# Mutating a nanobody against an EthD family reductase

Target, an EthD family reductase from a Thermoproteota archaeon: MYKIFVIYPKPSNVQSFDEHYEKVHIELVKRLPKLKKLRINKIIGTPTGEAEYYLIAELLFDSKQDLETALNSKEMKEAARDAMKISEGKMKVFFAEEYEKV

Starting nanobody (VHH): QVQLQESGGGLVQPGGSLRLSCIASGRTSSLHNIGWFRQVPGKERTFVSGISTVWGVTYYVNSVKGRFTISRDRAKNTVYLQMNSLKPEDTAVYYCAASELNSNNEYWGQGTQVTVSS

Computed backbone of the complex, before any changes:
């Protein structure tokens, strides 16, 4: 599978971020073409204490072509606008191919 | 390295307008996002507006949407914040900030004071 990682730093207001993410942002992400699954990971810490990152979203696609179709869509532009707003311009984005070892 | 320098702050009456400028210099090609934050003394810095060239979007906190407009002059490496219909609650030090998409590097200006008072 192929995925987009979106990594959010700790927001200025955690309650406001959580409310907006759940009520607004997830609905924008659900509109993405070819999206197979959305995984949301709230970071609970590091080996040395508090983490500087708060949330990692994984947007999963069946193929690289499906990822590229979503990436080039108008729906992605609107989801990215909202993500930039709620991350205060500080989100990090990575594209990855998932491998599983037996 | 990237250096950011703000200008255009001042004193203005409620309902008035100001335009802030942020000039970027150095390795600006790595920046995907430039924007504005503001800080009231004794409070944490809060986000105002930003512009992303990677996504081709501008974005605003709800309290300024429709009143503030962010824009970019690529030839001058300058980002502007046009502030219209200013309110006393917009009084703050305004900081220009920039970030890279794939690193933790953040760059900040020194700030410019905006005061909205009768």
């Amino acid at each position: 599978m192929y995925k987009i990682f979106v990594i959010y730093p700790k927001p200025s207001n955690v309650q406001s971020f959580d409310e907006h993410y759940e009520k607004v942002h997830i609905e924008l992400v659900k509109r993405l073409p070819k999206l197979k699954k959305l995984r949301i990971n709230k970071i609970i810490g590091t080996p040395t204490g508090e983490a500087e990152y708060y949330l990692i979203a994984e947007l999963l696609f069946d193929s690289k072509q499906d990822l590229e179709t979503a990436l080039n869509s108008k729906e992605m532009k609107e989801a990215a606008r909202d993500a930039m707003k709620i991350s205060e311009g500080k989100m990090k984005v990575f594209f990855a191919e998932e491998y599983e070892k037996v | 390295q990237v250096q950011l320098q703000e200008s255009g702050g001042g004193l203005v009456q409620p309902g008035g307008s100001l335009r802030l400028s942020c000039i970027a210099s150095g390795r600006t090609s790595s920046l995907h996002n430039i924007g504005w934050f503001r800080q009231v003394p004794g409070k944490e810095r809060t986000f105002v507006s930003g512009i992303s060239t990677v996504w081709g979007v501008t974005y605003y906190v709800n309290s300024v949407k429709g009143r503030f407009t962010i824009s970019r002059d690529r030839a001058k490496n300058t980002v502007y914040l046009q502030m219209n219909s200013l309110k006393p609650e917009d009084t703050a030090v305004y900081y220009c900030a920039a970030s890279e998409l794939n690193s933790n590097n953040e760059y900040w200006g020194q700030g410019t004071q905006v005061t909205v008072s009768s």

The target site has a helical side (L71, M76, K77, A80, R81, M84, K85), a loop (E88 to M91) and a strand (K92 to F95), with Y53 on another loop. The binder's CDR2 lies against the helical side, CDR3 follows the strand, and CDR1 and framework residues help cover the loop between them.

All binding effects described here come from structure prediction, not laboratory testing. Numbering is sequential along each chain, not an antibody scheme. Mutations are always in the binder, and each trial is compared with the baseline, the best design so far. Only improvements carry forward.

## Trial 1: S52T/G56S/Y59R/L101P

Once S52T/G56S/Y59R/L101P is in the sequence, predicted affinity is far lower. No reliable pose emerges, so only the old contacts offer clues. Y59 rests against target M84, K85 and G89, where arginine might be repelled by the lysine. Proline could also distort CDR3 where L101 meets target V93.

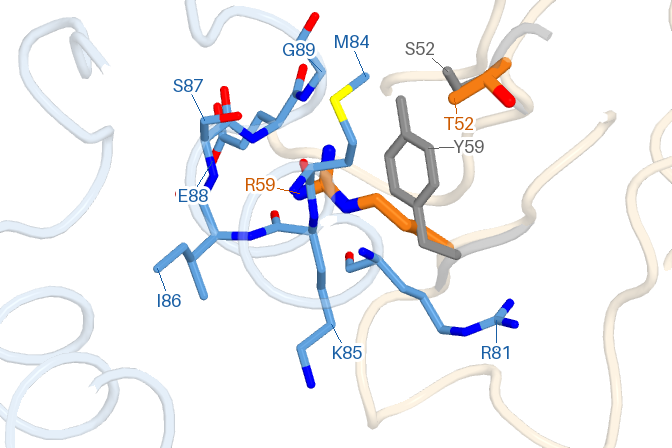
Y59R and S52T laid onto the earlier pose near target M84, K85 and G89, with old side chains gray, new ones orange and target residues blue. Throughout, dashed lines are the polar contacts of just the one model drawn; the text goes by what most predictions agree on, which may be fewer bonds.

## Trial 2: H32L/W55F

The H32L/W55F variant is expected to bind about as well as the baseline. Position 32 moves from target M84 to V93, while F55 trades target M84 for M76 within the same hydrophobic patch. The pose shifts, gaining contact with target F95 but losing hydrogen bonds to target G89 and K85, changes that may cancel out. The baseline stays.

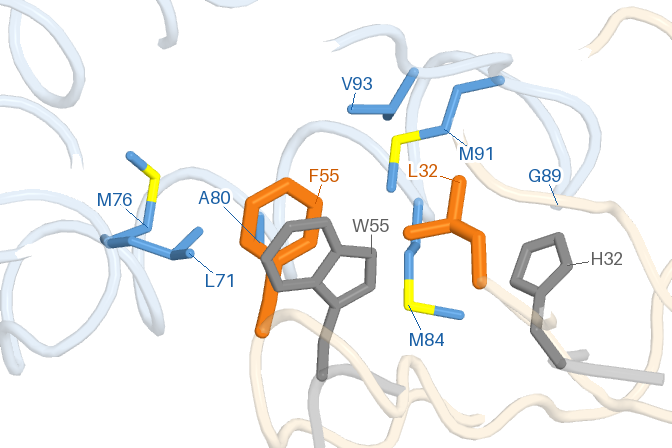
W55F and H32L among target L71, M76, M84 and V93.

## Trial 3: T58Q/S99F

Against the baseline, T58Q/S99F raises predicted affinity. Q58 keeps threonine's backbone hydrogen bond to target R81. F99 gives up serine's hydrogen bond to target G89 and instead lies against target G89 and K90, while L101 gains a backbone-to-backbone hydrogen bond with target V93. Glycine and the hydrocarbon stem of lysine plausibly make a good shelf for a flat ring. Both mutations carry forward.

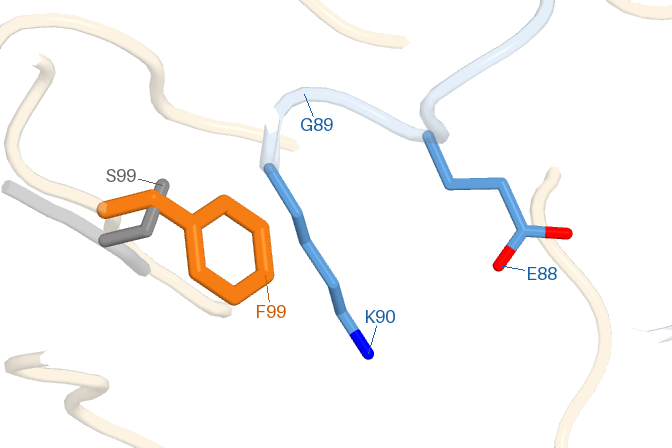
S99F beside target E88, G89 and K90.

## Trial 4: W55F/F99L/L101G/N102S

Relative to the baseline, W55F/F99L/L101G/N102S makes the modelled interaction much weaker. F55 reaches more of the hydrophobic patch, but L99 loses target G89, G101 loses the backbone bond to target V93, and S102 lets go of target F94. A loosened CDR3 is the likely cause.

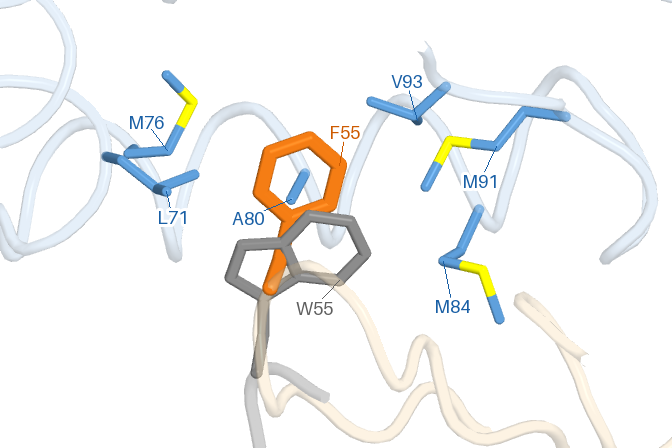
W55F among target L71, M76, A80 and V93.

## Trial 5: G56N/N102T

The G56N/N102T change is predicted to be roughly neutral for binding. G56 has no stable contact and N56 only grazes target K77, while T102 meets target F94 just as asparagine does. The interface changes little, and neither mutation is kept.

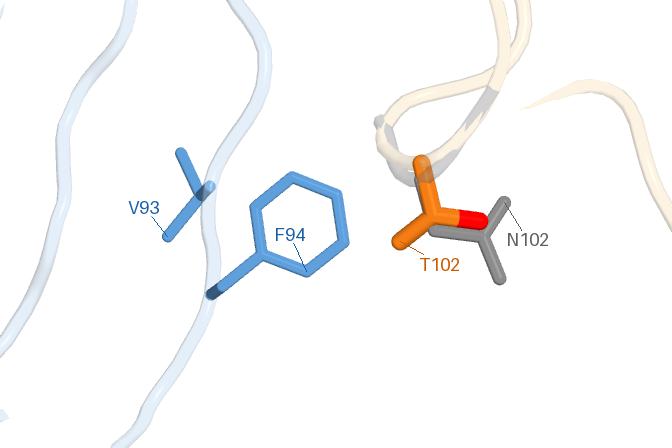
N102T beside target V93 and F94.

## Trial 6: F99I/N102Y

With F99I/N102Y in place, computed affinity is much lower. I99 keeps target K90 but loses G89, and Y102 comes off target F94. The backbone bonds from E100 to target K92 and from L101 to target V93 also disappear. Branching at 99, bulk at 102, or both may push CDR3 away from the strand.

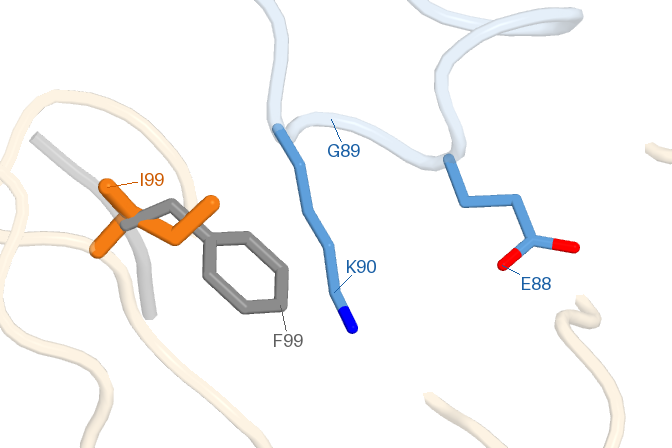
F99I beside target G89 and K90.

## Trial 7: V57A/F99I/N104A/E106L

The V57A/F99I/N104A/E106L variant is predicted to bind far less tightly than the baseline. It cannot be placed reliably, so its contacts are unknown. Alanine offers less surface than V57 to target K77 and R81, and cannot replace N104's hydrogen bond to target Y53. The F99 ring is gone, and leucine cannot form E106's salt bridge with target K90.

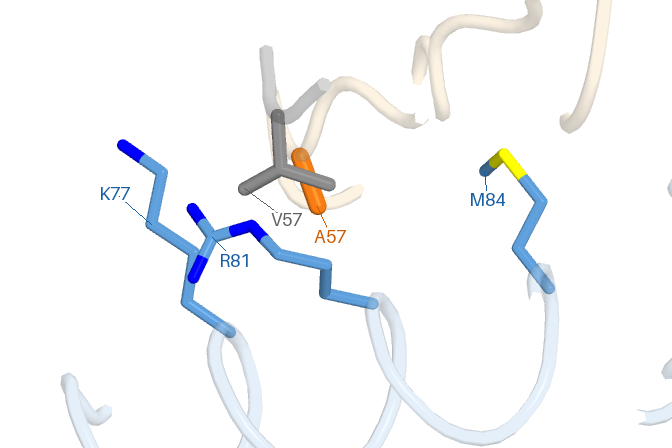
V57A near target K77, R81 and M84.

## Trial 8: Y59W/N104I

Compared with the baseline, Y59W/N104I sharply lowers predicted affinity. W59 keeps target M84 and K85 and adds G89, while I104 replaces the hydrogen bond to target Y53 with nonpolar contact. These modest differences do not explain so large a drop.

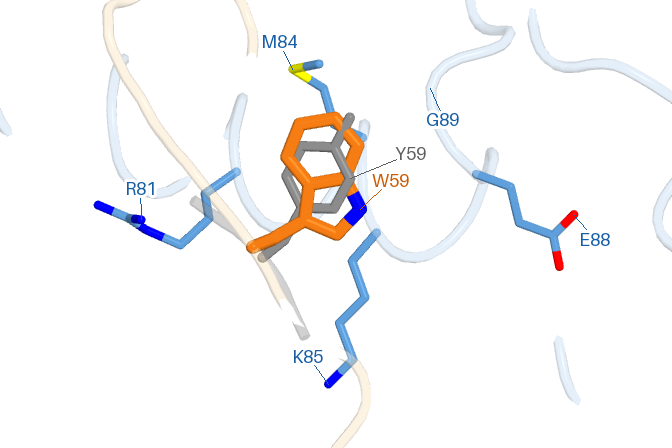
Y59W beside target M84, K85 and G89.

## Trial 9: N33D/Q58R/L101G/S103V

Relative to the baseline, N33D/Q58R/L101G/S103V makes the computed interaction far weaker, with no convincing pose. N33 hydrogen-bonds to the backbone of target G89, and aspartate would be a poor substitute if a donor is needed. R58 brings positive charge near target R81. Glycine removes L101's contact with target M91 and, along with V103, may unsettle CDR3's backbone bonds to the strand.

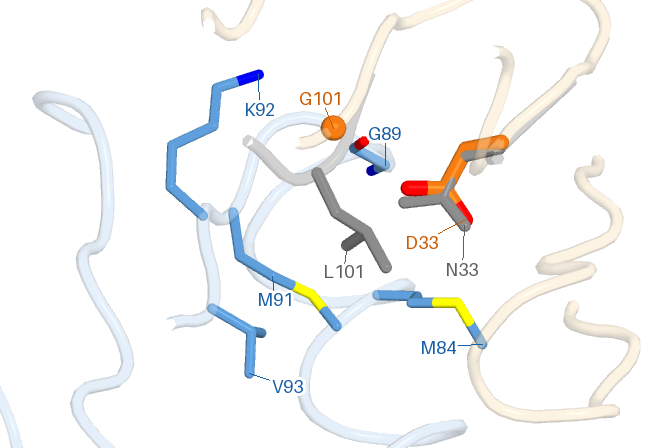
L101G and N33D laid onto the earlier pose near target G89, M91 and V93.

## Trial 10: S52G/Y59L/L101G/N102Y

The S52G/Y59L/L101G/N102Y change is predicted to hurt binding badly. Without a trustworthy pose, the cause is uncertain. S52 only skims target M84, so likelier suspects are the loss of Y59's ring from target M84 and K85, and the altered CDR3 residues facing target M91, V93 and F94.

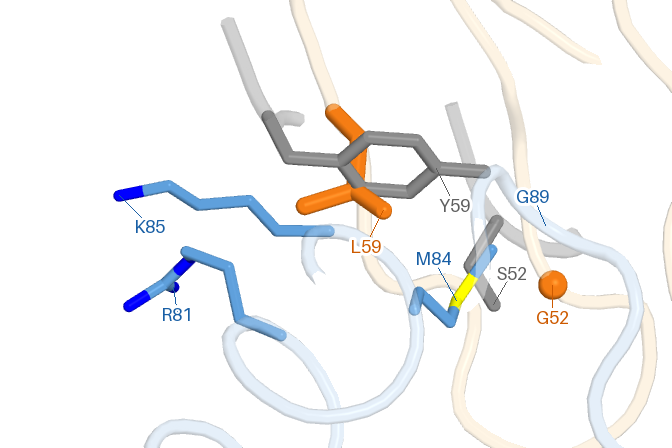
Y59L and S52G near target R81, M84 and K85.

## Trial 11: S103W/E106Q

Once S103W/E106Q is introduced, expected affinity is far lower. W103 retains the backbone hydrogen bond to target K92, but Q106 loses the salt bridge and hardly reaches target K90. Glutamine is nearly the shape of glutamate, which points to charge, although the bulky tryptophan may also contribute.

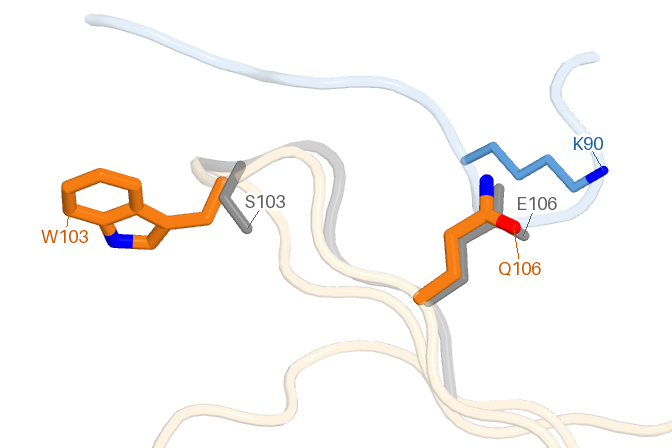
S103W and E106Q with target K90.

## Trial 12: F99P/E100D

The F99P/E100D variant is expected to bind less tightly than the baseline. D100 preserves the backbone bond to target K92, while P99 keeps target K90 but loses G89. The hydrogen bonds from L101 to target V93 and N104 to target Y53 also go, perhaps because proline reshapes CDR3.

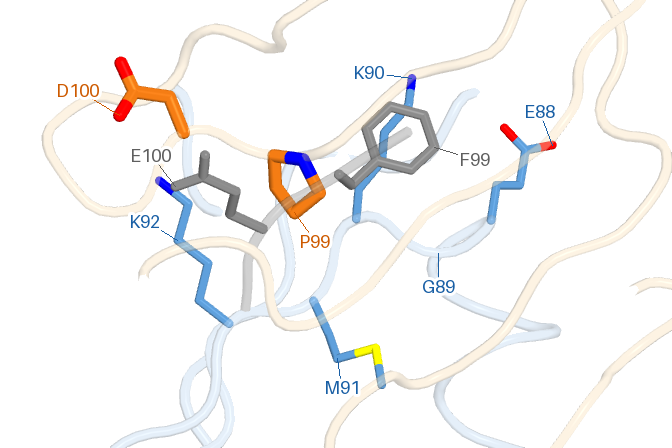
F99P and E100D beside target G89, K90 and K92.

## Trial 13: W55F/N104P

Against the baseline, W55F/N104P raises computed affinity. F55 keeps target A80 and M91, leaves M84, and adds M76 and V93. P104 gives up the hydrogen bond to target Y53 and only brushes the surface. The smaller ring may fit the patch better, or proline may stiffen CDR3 usefully. W55F brings no net gain in trials 2 and 4, so the credit stays with the pair, and both carry forward.

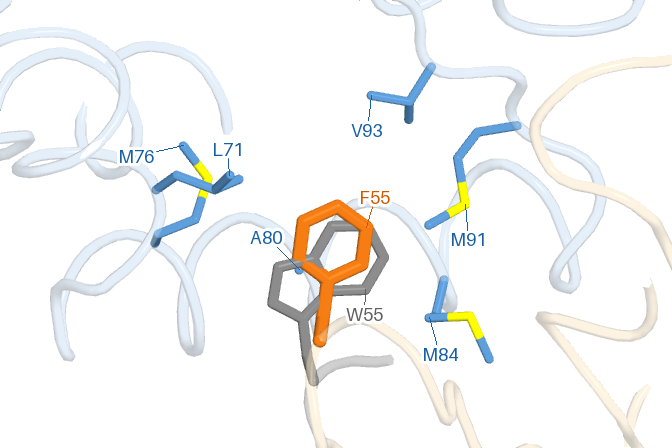
W55F among target M76, A80, M91 and V93.

## Trial 14: Y59D/F99L/E100A/E106T

Relative to the baseline, Y59D/F99L/E100A/E106T makes the predicted interaction much weaker. D59 exchanges ring contact with target K85 for a salt bridge, and T106 exchanges the salt bridge with target K90 for a hydrogen bond to K92. A100 loses its backbone bond to target K92, and both L99 and N33 leave target G89. The new polar contacts apparently cannot make up for these losses.

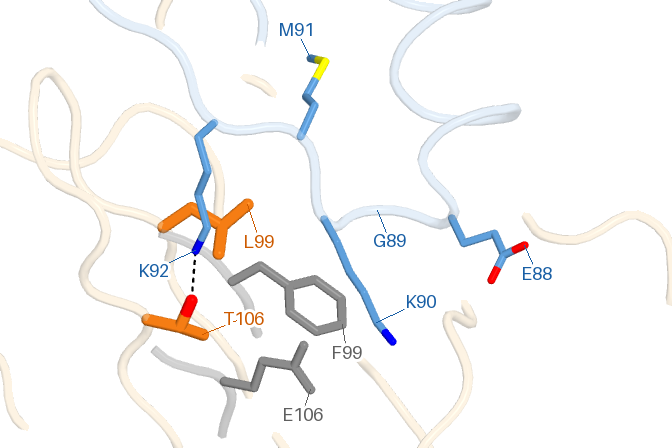
F99L and E106T beside target G89, K90 and K92.

## Trial 15: H32L/V54F/L101A/N102T

The H32L/V54F/L101A/N102T change helps predicted binding. Positions with no stable contact now join in: L32 meets target V93, and F54 reaches target L71 and F95. A101 sheds leucine's side-chain contacts but keeps the backbone bond to target V93, and T102 stays on target F94. Wider hydrophobic coverage is a plausible explanation, though no mutation is tested alone. All four carry forward.

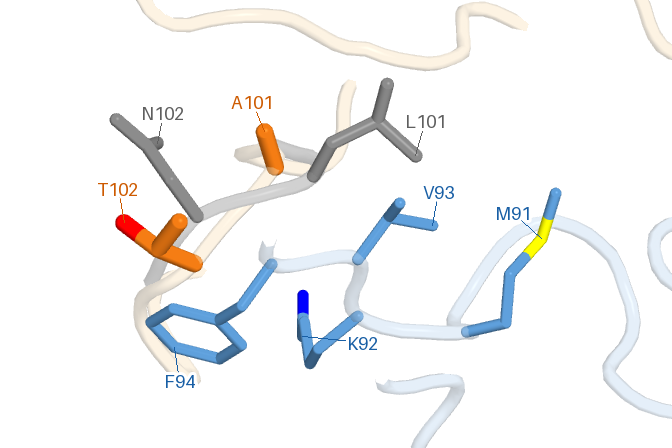
L101A and N102T along target M91, K92, V93 and F94.

## Trial 16: G50L/V57D

With G50L/V57D in the sequence, modelled affinity is far lower. L50 presses against target M84, which glycine scarcely reaches. D57 forms a salt bridge with target R81 but loses valine's contacts with K77 and A80, and F54 comes off target L71. Crowding at 50 or the cost of partly burying a charge at 57 could be responsible.

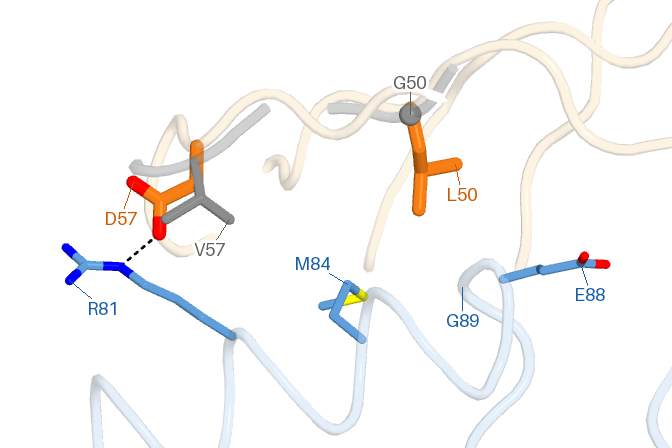
V57D and G50L near target R81 and M84, with the old binder laid onto the new pose.

## Trial 17: Q58T/A101L

The Q58T/A101L variant is predicted to bind about as well as the baseline. Both restored residues keep their backbone bonds, to target R81 and V93 respectively, and L101 adds side-chain contact with that valine. Unless the effects cancel, this suggests that the gains in trials 3 and 15 come mainly from the other mutations. The baseline stays.

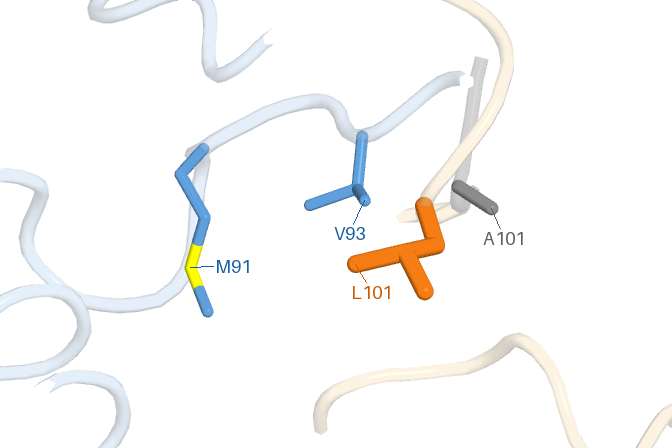
A101L beside target M91 and V93.

## Trial 18: V57Y/S103W

Compared with the baseline, V57Y/S103W greatly lowers expected affinity. Y57 keeps target K77 and R81 but loses A80, while F55 leaves target V93 and Y59 leaves target R81. Tyrosine may be too large for CDR2 to seat properly. W103 keeps its backbone bond to target K92, but it also appears in trial 11 and remains a suspect.

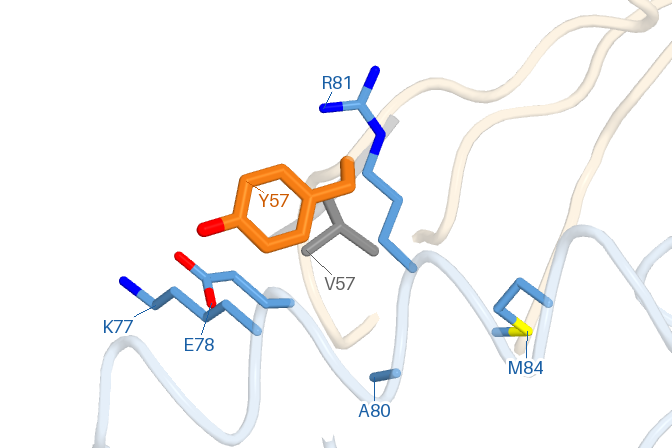
V57Y beside target K77, A80 and R81.

## The final design and what the target wants

The best design comes from trial 15. It carries H32L/V54F/W55F/T58Q/S99F/L101A/N102T/N104P, has a confidently modelled interface, and is predicted to bind far better than the start.

Final sequence: QVQLQESGGGLVQPGGSLRLSCIASGRTSSLLNIGWFRQVPGKERTFVSGISTFFGVQYYVNSVKGRFTISRDRAKNTVYLQMNSLKPEDTAVYYCAAFEATSPNEYWGQGTQVTVSS

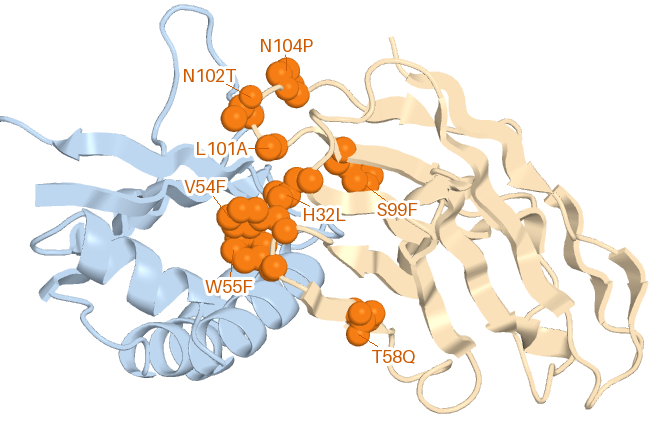
The final complex, with the target pale blue, the binder pale orange and side chains that differ from the start as orange spheres.

Because mutations always come in groups, preferences at single positions are inferences. The predictions favor hydrophobic cover over target L71, M76, A80, V93 and F95, supplied by binder L32, F54 and F55. Along the helix, they favor a compact nonpolar V57 and the ring of Y59. At target G89 and K90, they favor a hydrogen-bonding N33, a flat aromatic F99 and a negatively charged E106.

The target strand is held largely through the binder's backbone at 100, 101 and 103. Alanine or leucine is tolerated at 101, asparagine or threonine at 102, and proline at 104, while 103 is safest left as serine.

The predictions disfavor variants with glycine or proline at 101, large aromatics at 102 or 103, or replacements for V57, Y59, F99 or E106. They also argue against trading nonpolar contact along the helix for salt bridges to target R81 or K85.